The site on this DUF2693 domain-containing protein from Bacteroidales poses a problem of mixed chemistry: an antibody Fv must cover aromatic and aliphatic side chains on helices and strands while accommodating the charged residues among them. None of the binders here has been made or assayed, and their structures and binding effects are all predictions.

Target sequence: MKKQVTVTKENREFLEKAFKVSSVMIWKALTFESDTDLARRIRKLAVERGGIEMCFCPVLETMHDSDGYMRQYLPNGVMLEFNKNDGNGSVFFKGKEVRHYDQVMVSEIKFIQGWAMTLK

Starting Fv: VH: EVQLVESGGGLVQPGRSLRLSCTASGFTLSNYQMSWVRQAPGKGLEWVAEITRSKRGAHTEYAESVKGRFTISRDDSKSIVYLQMNSLRTEDTALYYCTRDTGSSLRHHGYLSFAMDVWGKGTTVTVSS VL: DIQMTQSPSSVSASVGDRVTITCRASQSIYHYLNWYQQKPGKAPKLLIYAYDRLASGVPSRFSGSGSGTDFTLTISSLQPEDFASYFCQQDPDLSWTFGGGTKVEME

This is the structural model for those sequences.
């Protein structure tokens, strides 16, 4: 599981110009792959411009599409369930629903996955 | 109008039991996670317990200070959430709030969080000899 | 448990002042931080969720910032109705915790 500072494309390009560094250097700073003074300054400015530190879990295993639901089983024993009919999502851990979300957008699934991977 | 109304508070002696009720109106209780939060006189907020939806068995979680003594439950048909408080101690003296917990994300970030978006007025529990 | 440390515990301020309240988590909570306002004798109400998103009906003079372990609530120009206690709360752990609170008082 990795953390990163998420920024808009516009703000990523601003950071490249402001610090006069390559896109690779910005990527290393924002993904915490570098912890130099420069990387810390890049992250600080990114957050000041609305960047958000996030827990990010890479997309895992293909979701199983069955009977109007999309389901994904995570390595830590979590099951994610997304209802294609109403757009709602649920997180199950140890056989019980631990969270429920209304109107989940496709772009939000990766953040639910990231949070769900933190459950122990 | 969305409302939560707590009841069942009172004065009890240490070691005794009390059951709090939270009556929900203006929304469908079965769609929501619910919590209890307490506030001792002149003190800050302390989350006490939560109960999730009952779709495949509700998950319950408790603060360490009440684990084993308190039980949260729900009756969705009556739109009521309960807090059964056993083996009460003087440090359980507080105003007890019921909360509706909801998960929503803002489109800007593409991420989701949970928060207590509706609070009742609370019911007072005093544990004193 | 994730410990939430809030500072200052109180602040005396006048109408029109800029007020800054900080909240620090004992481990990264990423962006999963909420703020609540509690006026004297009233129930708390949700002020900010997901660290910087204003709840419905909350005036734009309130703002949230920060990430990871360090978060800030700012009131840009204090109004008479803003004299209250403010609490942060972490939500990524299923066992939620609040900060100790900050009381904003009239000077």
């Amino acid at each position: 599981m990795k953390k990163q500072v998420t920024v808009t494309k516009e703000n990523r390009e601003f950071l490249e110009k402001a610090f006069k560094v390559s896109s690779v250097m910005i990527w290393k700073a924002l993904t915490f792959e570098s912890d130099t003074d420069l990387a810390r300054r890049i992250r600080k400015l990114a957050v000041e411009r609305g960047g958000i530190e996030m827990c990010f879990c890479p997309v895992l295993e293909t979701m199983h599409d069955s009977d109007g639901y999309m389901r994904q089983y995570l390595p830590n024993g979590v099951m994610l369930e997304f209802n294609k009919n109403d757009g709602n999502g649920s997180v199950f851990f140890k056989g019980k629903e631990v969270r429920h979300y209304d109107q989940v957008m496709v772009s939000e699934i990766k953040f639910i996955q990231g949070w769900a991977m933190t459950l122990k | 109008e969305v409302q939560l109304v707590e009841s069942g508070g009172g004065l009890v002696q240490p070691g005794r039991s009390l059951r709090l009720s939270c009556t929900a109106s203006g929304f469908t209780l079965s769609n929501y996670q619910m919590s209890w939060v307490r506030q001792a006189p002149g003190k800050g907020l302390e989350w006490v317990a939560e109960i999730t939806r009952s779709k495949r068995g509700a998950h319950t979680e408790y603060a360490e200070s009440v684990k084993g003594r308190f039980t949260i439950s729900r009756d969705d048909s009556k739109s009521i959430v309960y807090l059964q408080m056993n083996s009460l101690r003087t440090e359980d003296t507080a105003l007890y709030y019921c909360t509706r917990d909801t998960g929503s994300s803002l489109r800007h970030h593409g991420y989701l969080s949970f928060a207590m978006d509706v609070w009742g007025k609370g019911t007072t529990v005093t544990v004193s000899s | 448990d994730i410990q939430m440390t809030q500072s200052p515990s109180s602040v005396s301020a006048s109408v029109g002042d800029r007020v800054t309240i900080t909240c620090r988590a004992s481990q990264s909570i990423y962006h999963y931080l909420n703020w609540y306002q509690q006026k004297p004798g009233k129930a708390p109400k949700l002020l900010i969720y997901a660290y910087d998103r204003l709840a419905s009906g909350v005036p734009s003079r309130f703002s949230g910032s920060g990430s990871g372990t360090d978060f800030t609530l700012t009131i840009s120009s204090l109004q008479p109705e803003d004299f209250a206690s403010y609490f942060c709360q972490q939500d990524p752990d299923l066992s939620w915790t609040f900060g100790g609170g900050t009381k904003v008082e009239m000077e």

Binder residues carry H: (heavy chain) or L: (light chain), and target residues have no prefix. Numbering is sequential along each chain. Each variant is built on and compared with the reference, the best design so far.

### Variant 1

H:Arg107Pro/H:Tyr111Leu/H:Phe114Met alters CDR-H3, where the arginine pairs with Glu108, the tyrosine covers Ile52, Met54 and Phe111, and the phenylalanine meets Arg99 and Tyr101. Where these substitutions are made, predicted affinity slips. No reliable pose emerges, but proline may distort a loop that also loses two aromatic rings.

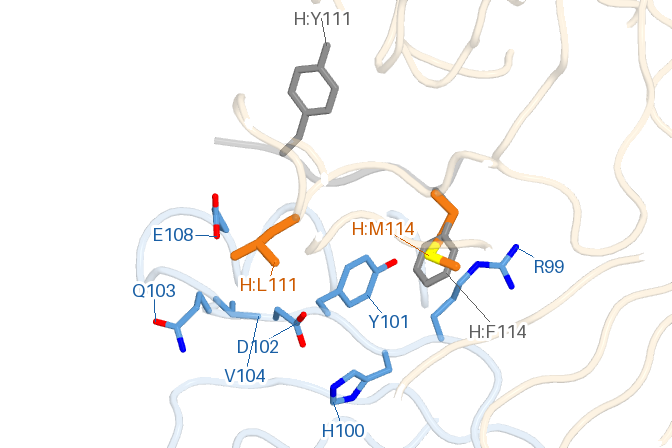
H:Tyr111Leu/H:Phe114Met overlaid on the reference pose, with old side chains gray, new ones orange, and target residues including Arg99 and Tyr101 blue. Throughout, dashed lines are the polar contacts of just the one model drawn; the text follows the consensus of the predictions, so the two can differ.

### Variant 2

H:Gln33Glu/H:Ser105Tyr/H:His109Tyr changes lightly engaged residues: the glutamine grazes Val98, the histidine grazes Phe111, and the serine has no steady partner. Should it be adopted, the target is expected to be held far more weakly. The binding geometry is uncertain, and the sparse original contacts do not explain so large a loss.

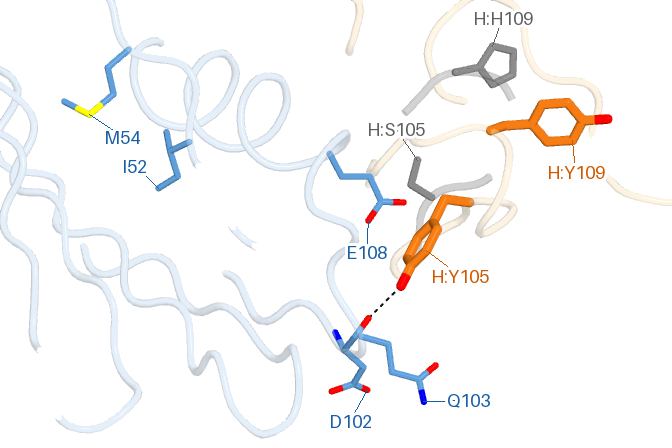
H:Ser105Tyr/H:His109Tyr with Ile52, Met54, Asp102 and Glu108.

### Variant 3

H:Glu50Val/H:Thr52Tyr/H:Arg56Gln reworks CDR-H2. The glutamate lacks stable contacts, the threonine hydrogen-bonds to the Glu97 backbone, and the arginine meets Glu81 and Phe92 near the like-charged Arg71. The substitutions reduce computed affinity. New contacts cannot be assigned, though losing a hydrogen bond and a salt bridge could outweigh any relief of repulsion.

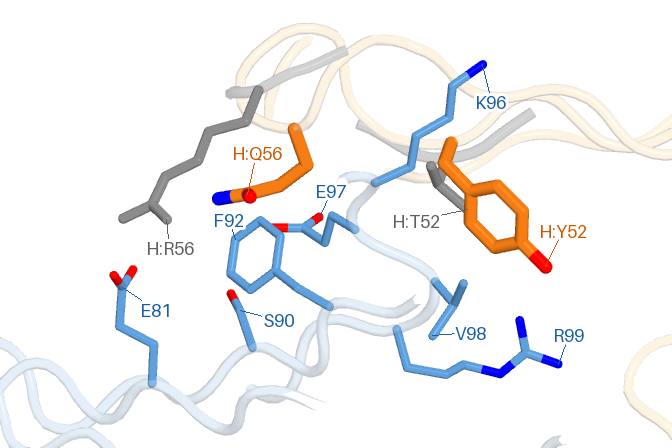
H:Thr52Tyr/H:Arg56Gln overlaid on the reference pose, with Glu81, Phe92 and Glu97.

### Variant 4

H:His59Val/H:Gly103Pro replaces a histidine resting against Val98 and a glycine brushing Tyr101. It is likely a setback for predicted binding. Without a dependable structure, valine's shorter reach and proline's backbone constraint both remain possible causes.

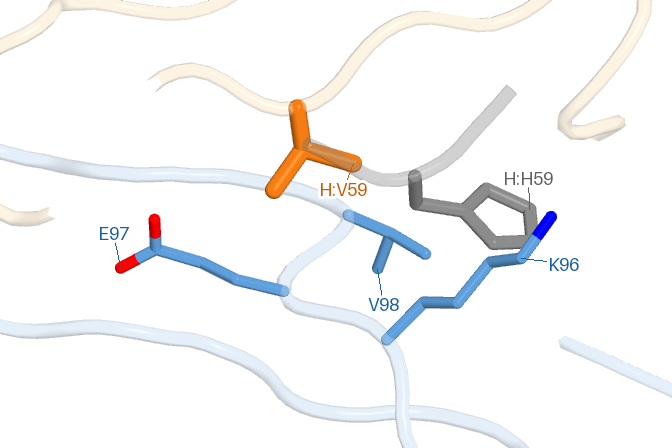
H:His59Val with Lys96, Glu97 and Val98.

### Variant 5

H:Thr52Tyr/H:Gly57Asp replaces the threonine bonded to Glu97 and a glycine skimming Lys96 and Glu97. With this pair in place, modelled affinity drops. The pose is unresolved, but tyrosine may crowd the target strand, and aspartate may repel Glu97.

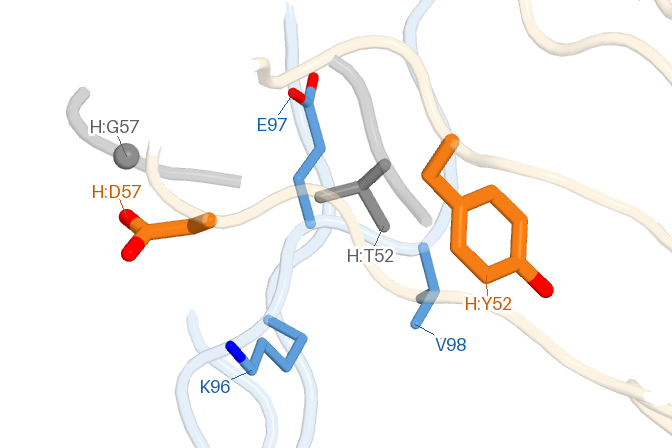
H:Thr52Tyr/H:Gly57Asp with Lys96, Glu97 and Val98.

### Variant 6

H:Glu50Trp/H:Arg107Phe/H:Phe114Asn changes the unengaged glutamate, the arginine paired with Glu108, and the ring against Arg99 and Tyr101. Should it be adopted, the predicted hold on the target will be much weaker. No trustworthy pose results. As in variant 1, losing H:Phe114 plausibly costs packing, though its effect is not isolated.

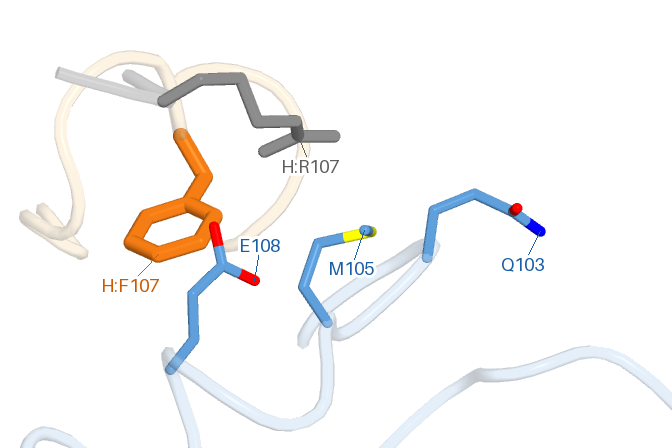
H:Arg107Phe overlaid on the reference pose, with Gln103, Met105 and Glu108.

### Variant 7

H:Arg53His/H:Arg107Tyr replaces the salt-bridge partners of Glu97 and Glu108, the first of which also hydrogen-bonds to Ser90 and His100. The substitutions sharply reduce predicted affinity. The new arrangement is unclear, but histidine, shorter and mostly neutral, probably cannot sustain that polar network.

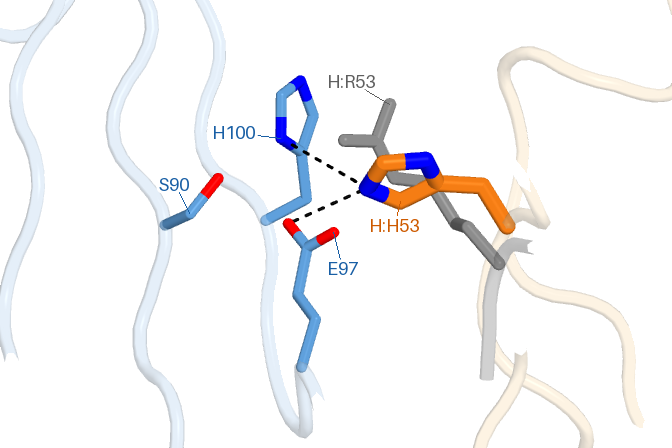
H:Arg53His with Ser90, Glu97 and His100.

### Variant 8

H:Arg56Ser/H:Arg107Tyr exchanges the arginines paired with Glu81 and Glu108. The prediction is a setback. Although the binder cannot be placed confidently, removing two positive charges presumably weakens its attraction to these acidic residues.

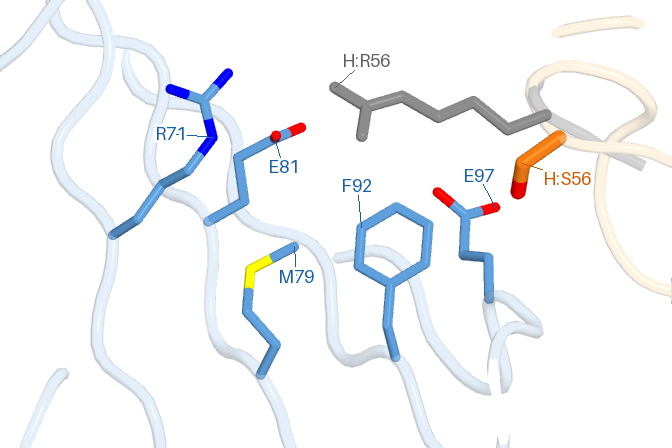
H:Arg56Ser with Arg71, Glu81 and Phe92.

### Variant 9

H:Gly103Glu/L:His31Tyr/L:Tyr51Ala alters the glycine near Tyr101, a histidine against Ile52 and Met54, and a tyrosine against Ile52. Where it is made, computed affinity falls. No convincing pose is available to apportion blame, though alanine may leave Ile52 partly uncovered.

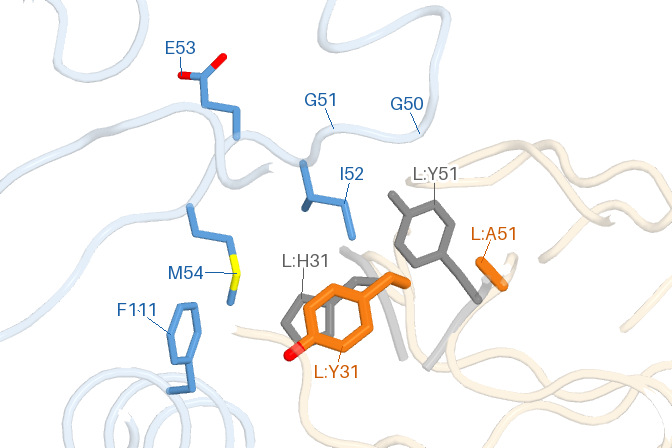
L:His31Tyr/L:Tyr51Ala with Ile52, Met54 and Phe111.

### Variant 10

H:Ser105Tyr/L:Tyr30Asn/L:Asp91Tyr replaces the unengaged serine, a ring spanning Lys3, Glu53 and Cys55, and an aspartate grazing Arg99. Should it be adopted, the target is expected to be held more weakly, so the starting Fv remains the reference. L:Asn30 contacts only Ile52, and neither new tyrosine finds a lasting partner, suggesting that the lost aromatic packing goes uncompensated.

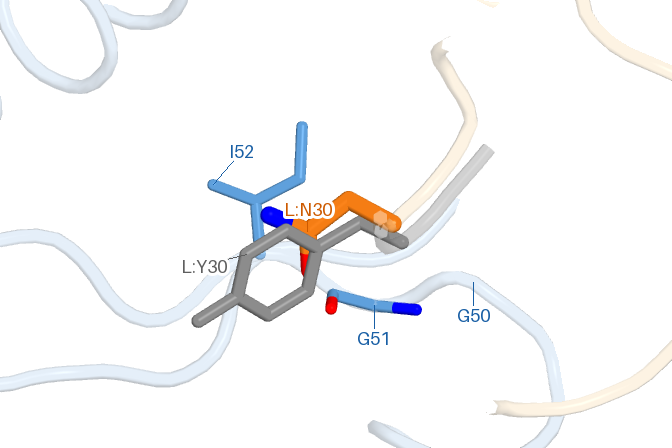
L:Tyr30Asn with Gly50, Gly51 and Ile52, the old binder overlaid on the new pose.

### Variant 11

H:Ser105Arg/H:Tyr111Arg/L:His31Tyr changes the same serine and two residues covering Ile52 and Met54, of which the tyrosine also reaches Phe111. The substitutions enhance predicted affinity, and this variant becomes the reference.

H:Arg111 and L:Tyr31 both lie against Ile52 and Phe111, the latter retaining Met54, while H:Arg105 has no steady contact. L:Tyr32 gains a hydrogen bond to the Trp115 backbone, and H:Thr52 loses its packing against Glu97. Broader coverage of the hydrophobic patch may explain the gain. L:His31Tyr also occurs in variant 9, so the accompanying substitutions evidently matter.

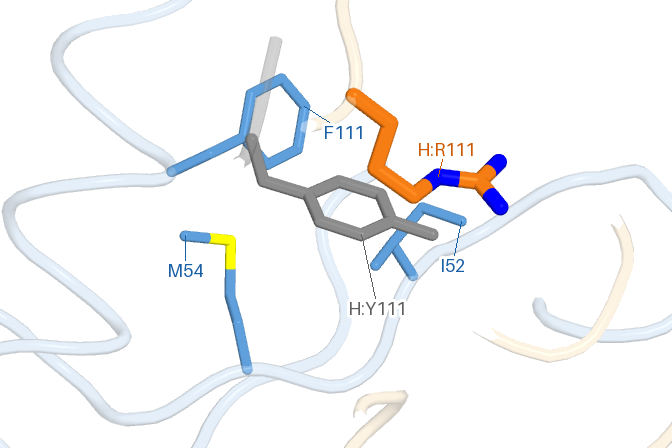
H:Tyr111Arg with Ile52, Met54 and Phe111.

### Variant 12

H:His109Asp/L:Pro92Leu replaces a histidine now lacking stable contact and a proline whose backbone, in this reference, hydrogen-bonds to Thr118. The pair is a predicted improvement and is carried forward.

L:Leu92 packs against Thr118 and bonds through its backbone to Trp115, whereas H:Asp109 merely brushes Phe111. Elsewhere, Arg99 gains a hydrogen bond from H:Gln33 and a salt bridge with H:Glu50. These additions seem to outweigh contacts lost by H:His59 with Lys96, H:Ser104 with Asp102 and L:Tyr30 with Thr118.

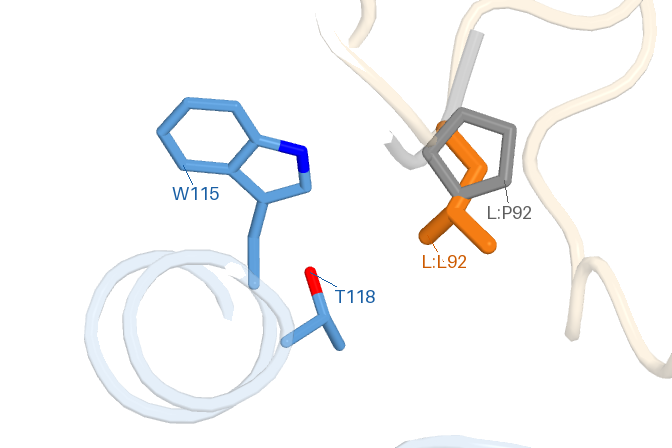
L:Pro92Leu with Trp115 and Thr118.

### Variant 13

In H:Gly57Asn/H:Gly103Ile/H:Ser113Gly, only the first of the outgoing residues engages the target steadily, through a backbone-to-backbone hydrogen bond with Glu97. Where these substitutions are made, modelled affinity climbs, giving a new reference.

H:Asn57 keeps that bond and adds one to the Gly95 backbone, H:Ile103 settles against Tyr101, and H:Gly113 remains unengaged. H:His59 regains Lys96 and H:Arg56 no longer sits close to Arg71, although H:Arg107 loses its salt bridge. A neutral amide and a branched hydrocarbon may suit the strand backbone and aromatic ring better than the acids or proline tried earlier.

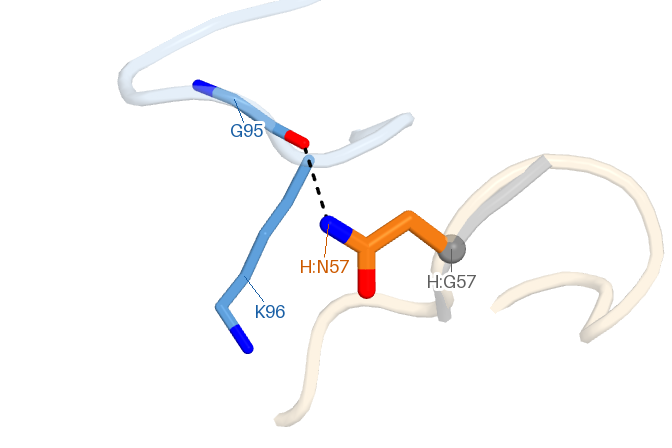
H:Gly57Asn with Gly95 and Lys96.

### Variant 14

H:Asp109Phe/H:Gly110His/L:Ser28Tyr replaces two residues grazing Phe111, the glycine also skimming Ser107 and Glu108, and a serine hydrogen-bonded to Glu53. Should it be adopted, the target is predicted to be held more weakly, so the reference stands.

H:His110 bonds to Ser107 and contacts Phe111, and H:Arg107 recovers its salt bridge. However, H:Phe109 finds no partner, L:Tyr28 loses the hydrogen bond, and H:Arg56 again approaches Arg71. H:Arg111 and L:Tyr31 release Phe111, and L:Leu92 releases Thr118, suggesting that the added bulk displaces established packing.

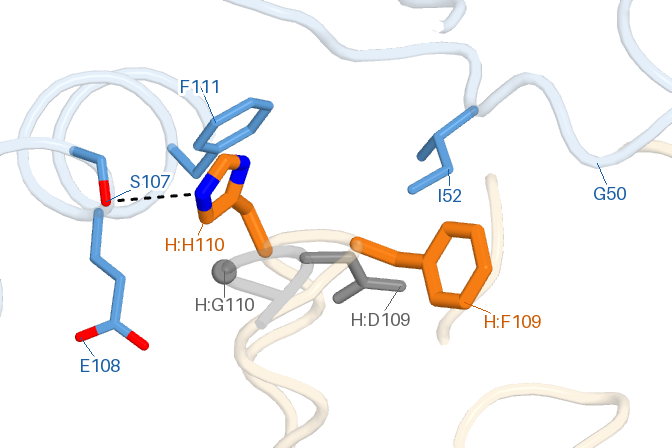
H:Asp109Phe/H:Gly110His with Ser107, Glu108 and Phe111.

### The resulting interface

Variant 13 is the best design, combining the substitutions of variants 11, 12 and 13, and its predicted binding is far better than that of the starting Fv.

Final Fv: VH: EVQLVESGGGLVQPGRSLRLSCTASGFTLSNYQMSWVRQAPGKGLEWVAEITRSKRNAHTEYAESVKGRFTISRDDSKSIVYLQMNSLRTEDTALYYCTRDTISRLRHDGRLGFAMDVWGKGTTVTVSS VL: DIQMTQSPSSVSASVGDRVTITCRASQSIYYYLNWYQQKPGKAPKLLIYAYDRLASGVPSRFSGSGSGTDFTLTISSLQPEDFASYFCQQDLDLSWTFGGGTKVEME

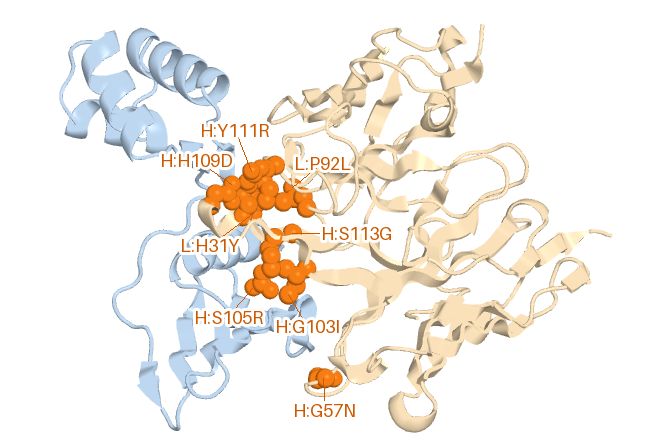
The final complex, with the target pale blue, the binder pale orange and side chains that differ from the start as orange spheres.

The predictions favor a polar face toward the target's charged strands: arginines at H:53 and H:56 for Glu97 and Glu81, compact neutral hydrogen bonders at H:52 and H:57 for the backbone, and H:Gln33 and H:Glu50 for Arg99. In the final model, H:Arg105 pairs with Asp102 and Glu108, while H:Arg107 rests against Met105.

They also favor broad nonpolar cover. H:Ile103, H:Leu112 and H:Phe114 surround Tyr101; tyrosines at L:30, L:31 and L:51 join H:Arg111 over the strand from Ile52 to Cys55 and nearby Phe111; and L:Tyr32 and leucines at L:92 and L:94 meet the Trp115 helix.

Changes to avoid appear to include removing the CDR-H2 arginines or H:Arg107, shrinking the rings at H:114, L:30 or L:51, and adding bulk at H:52, H:110 or L:28. Because every variant combines substitutions, each of these preferences remains an inference.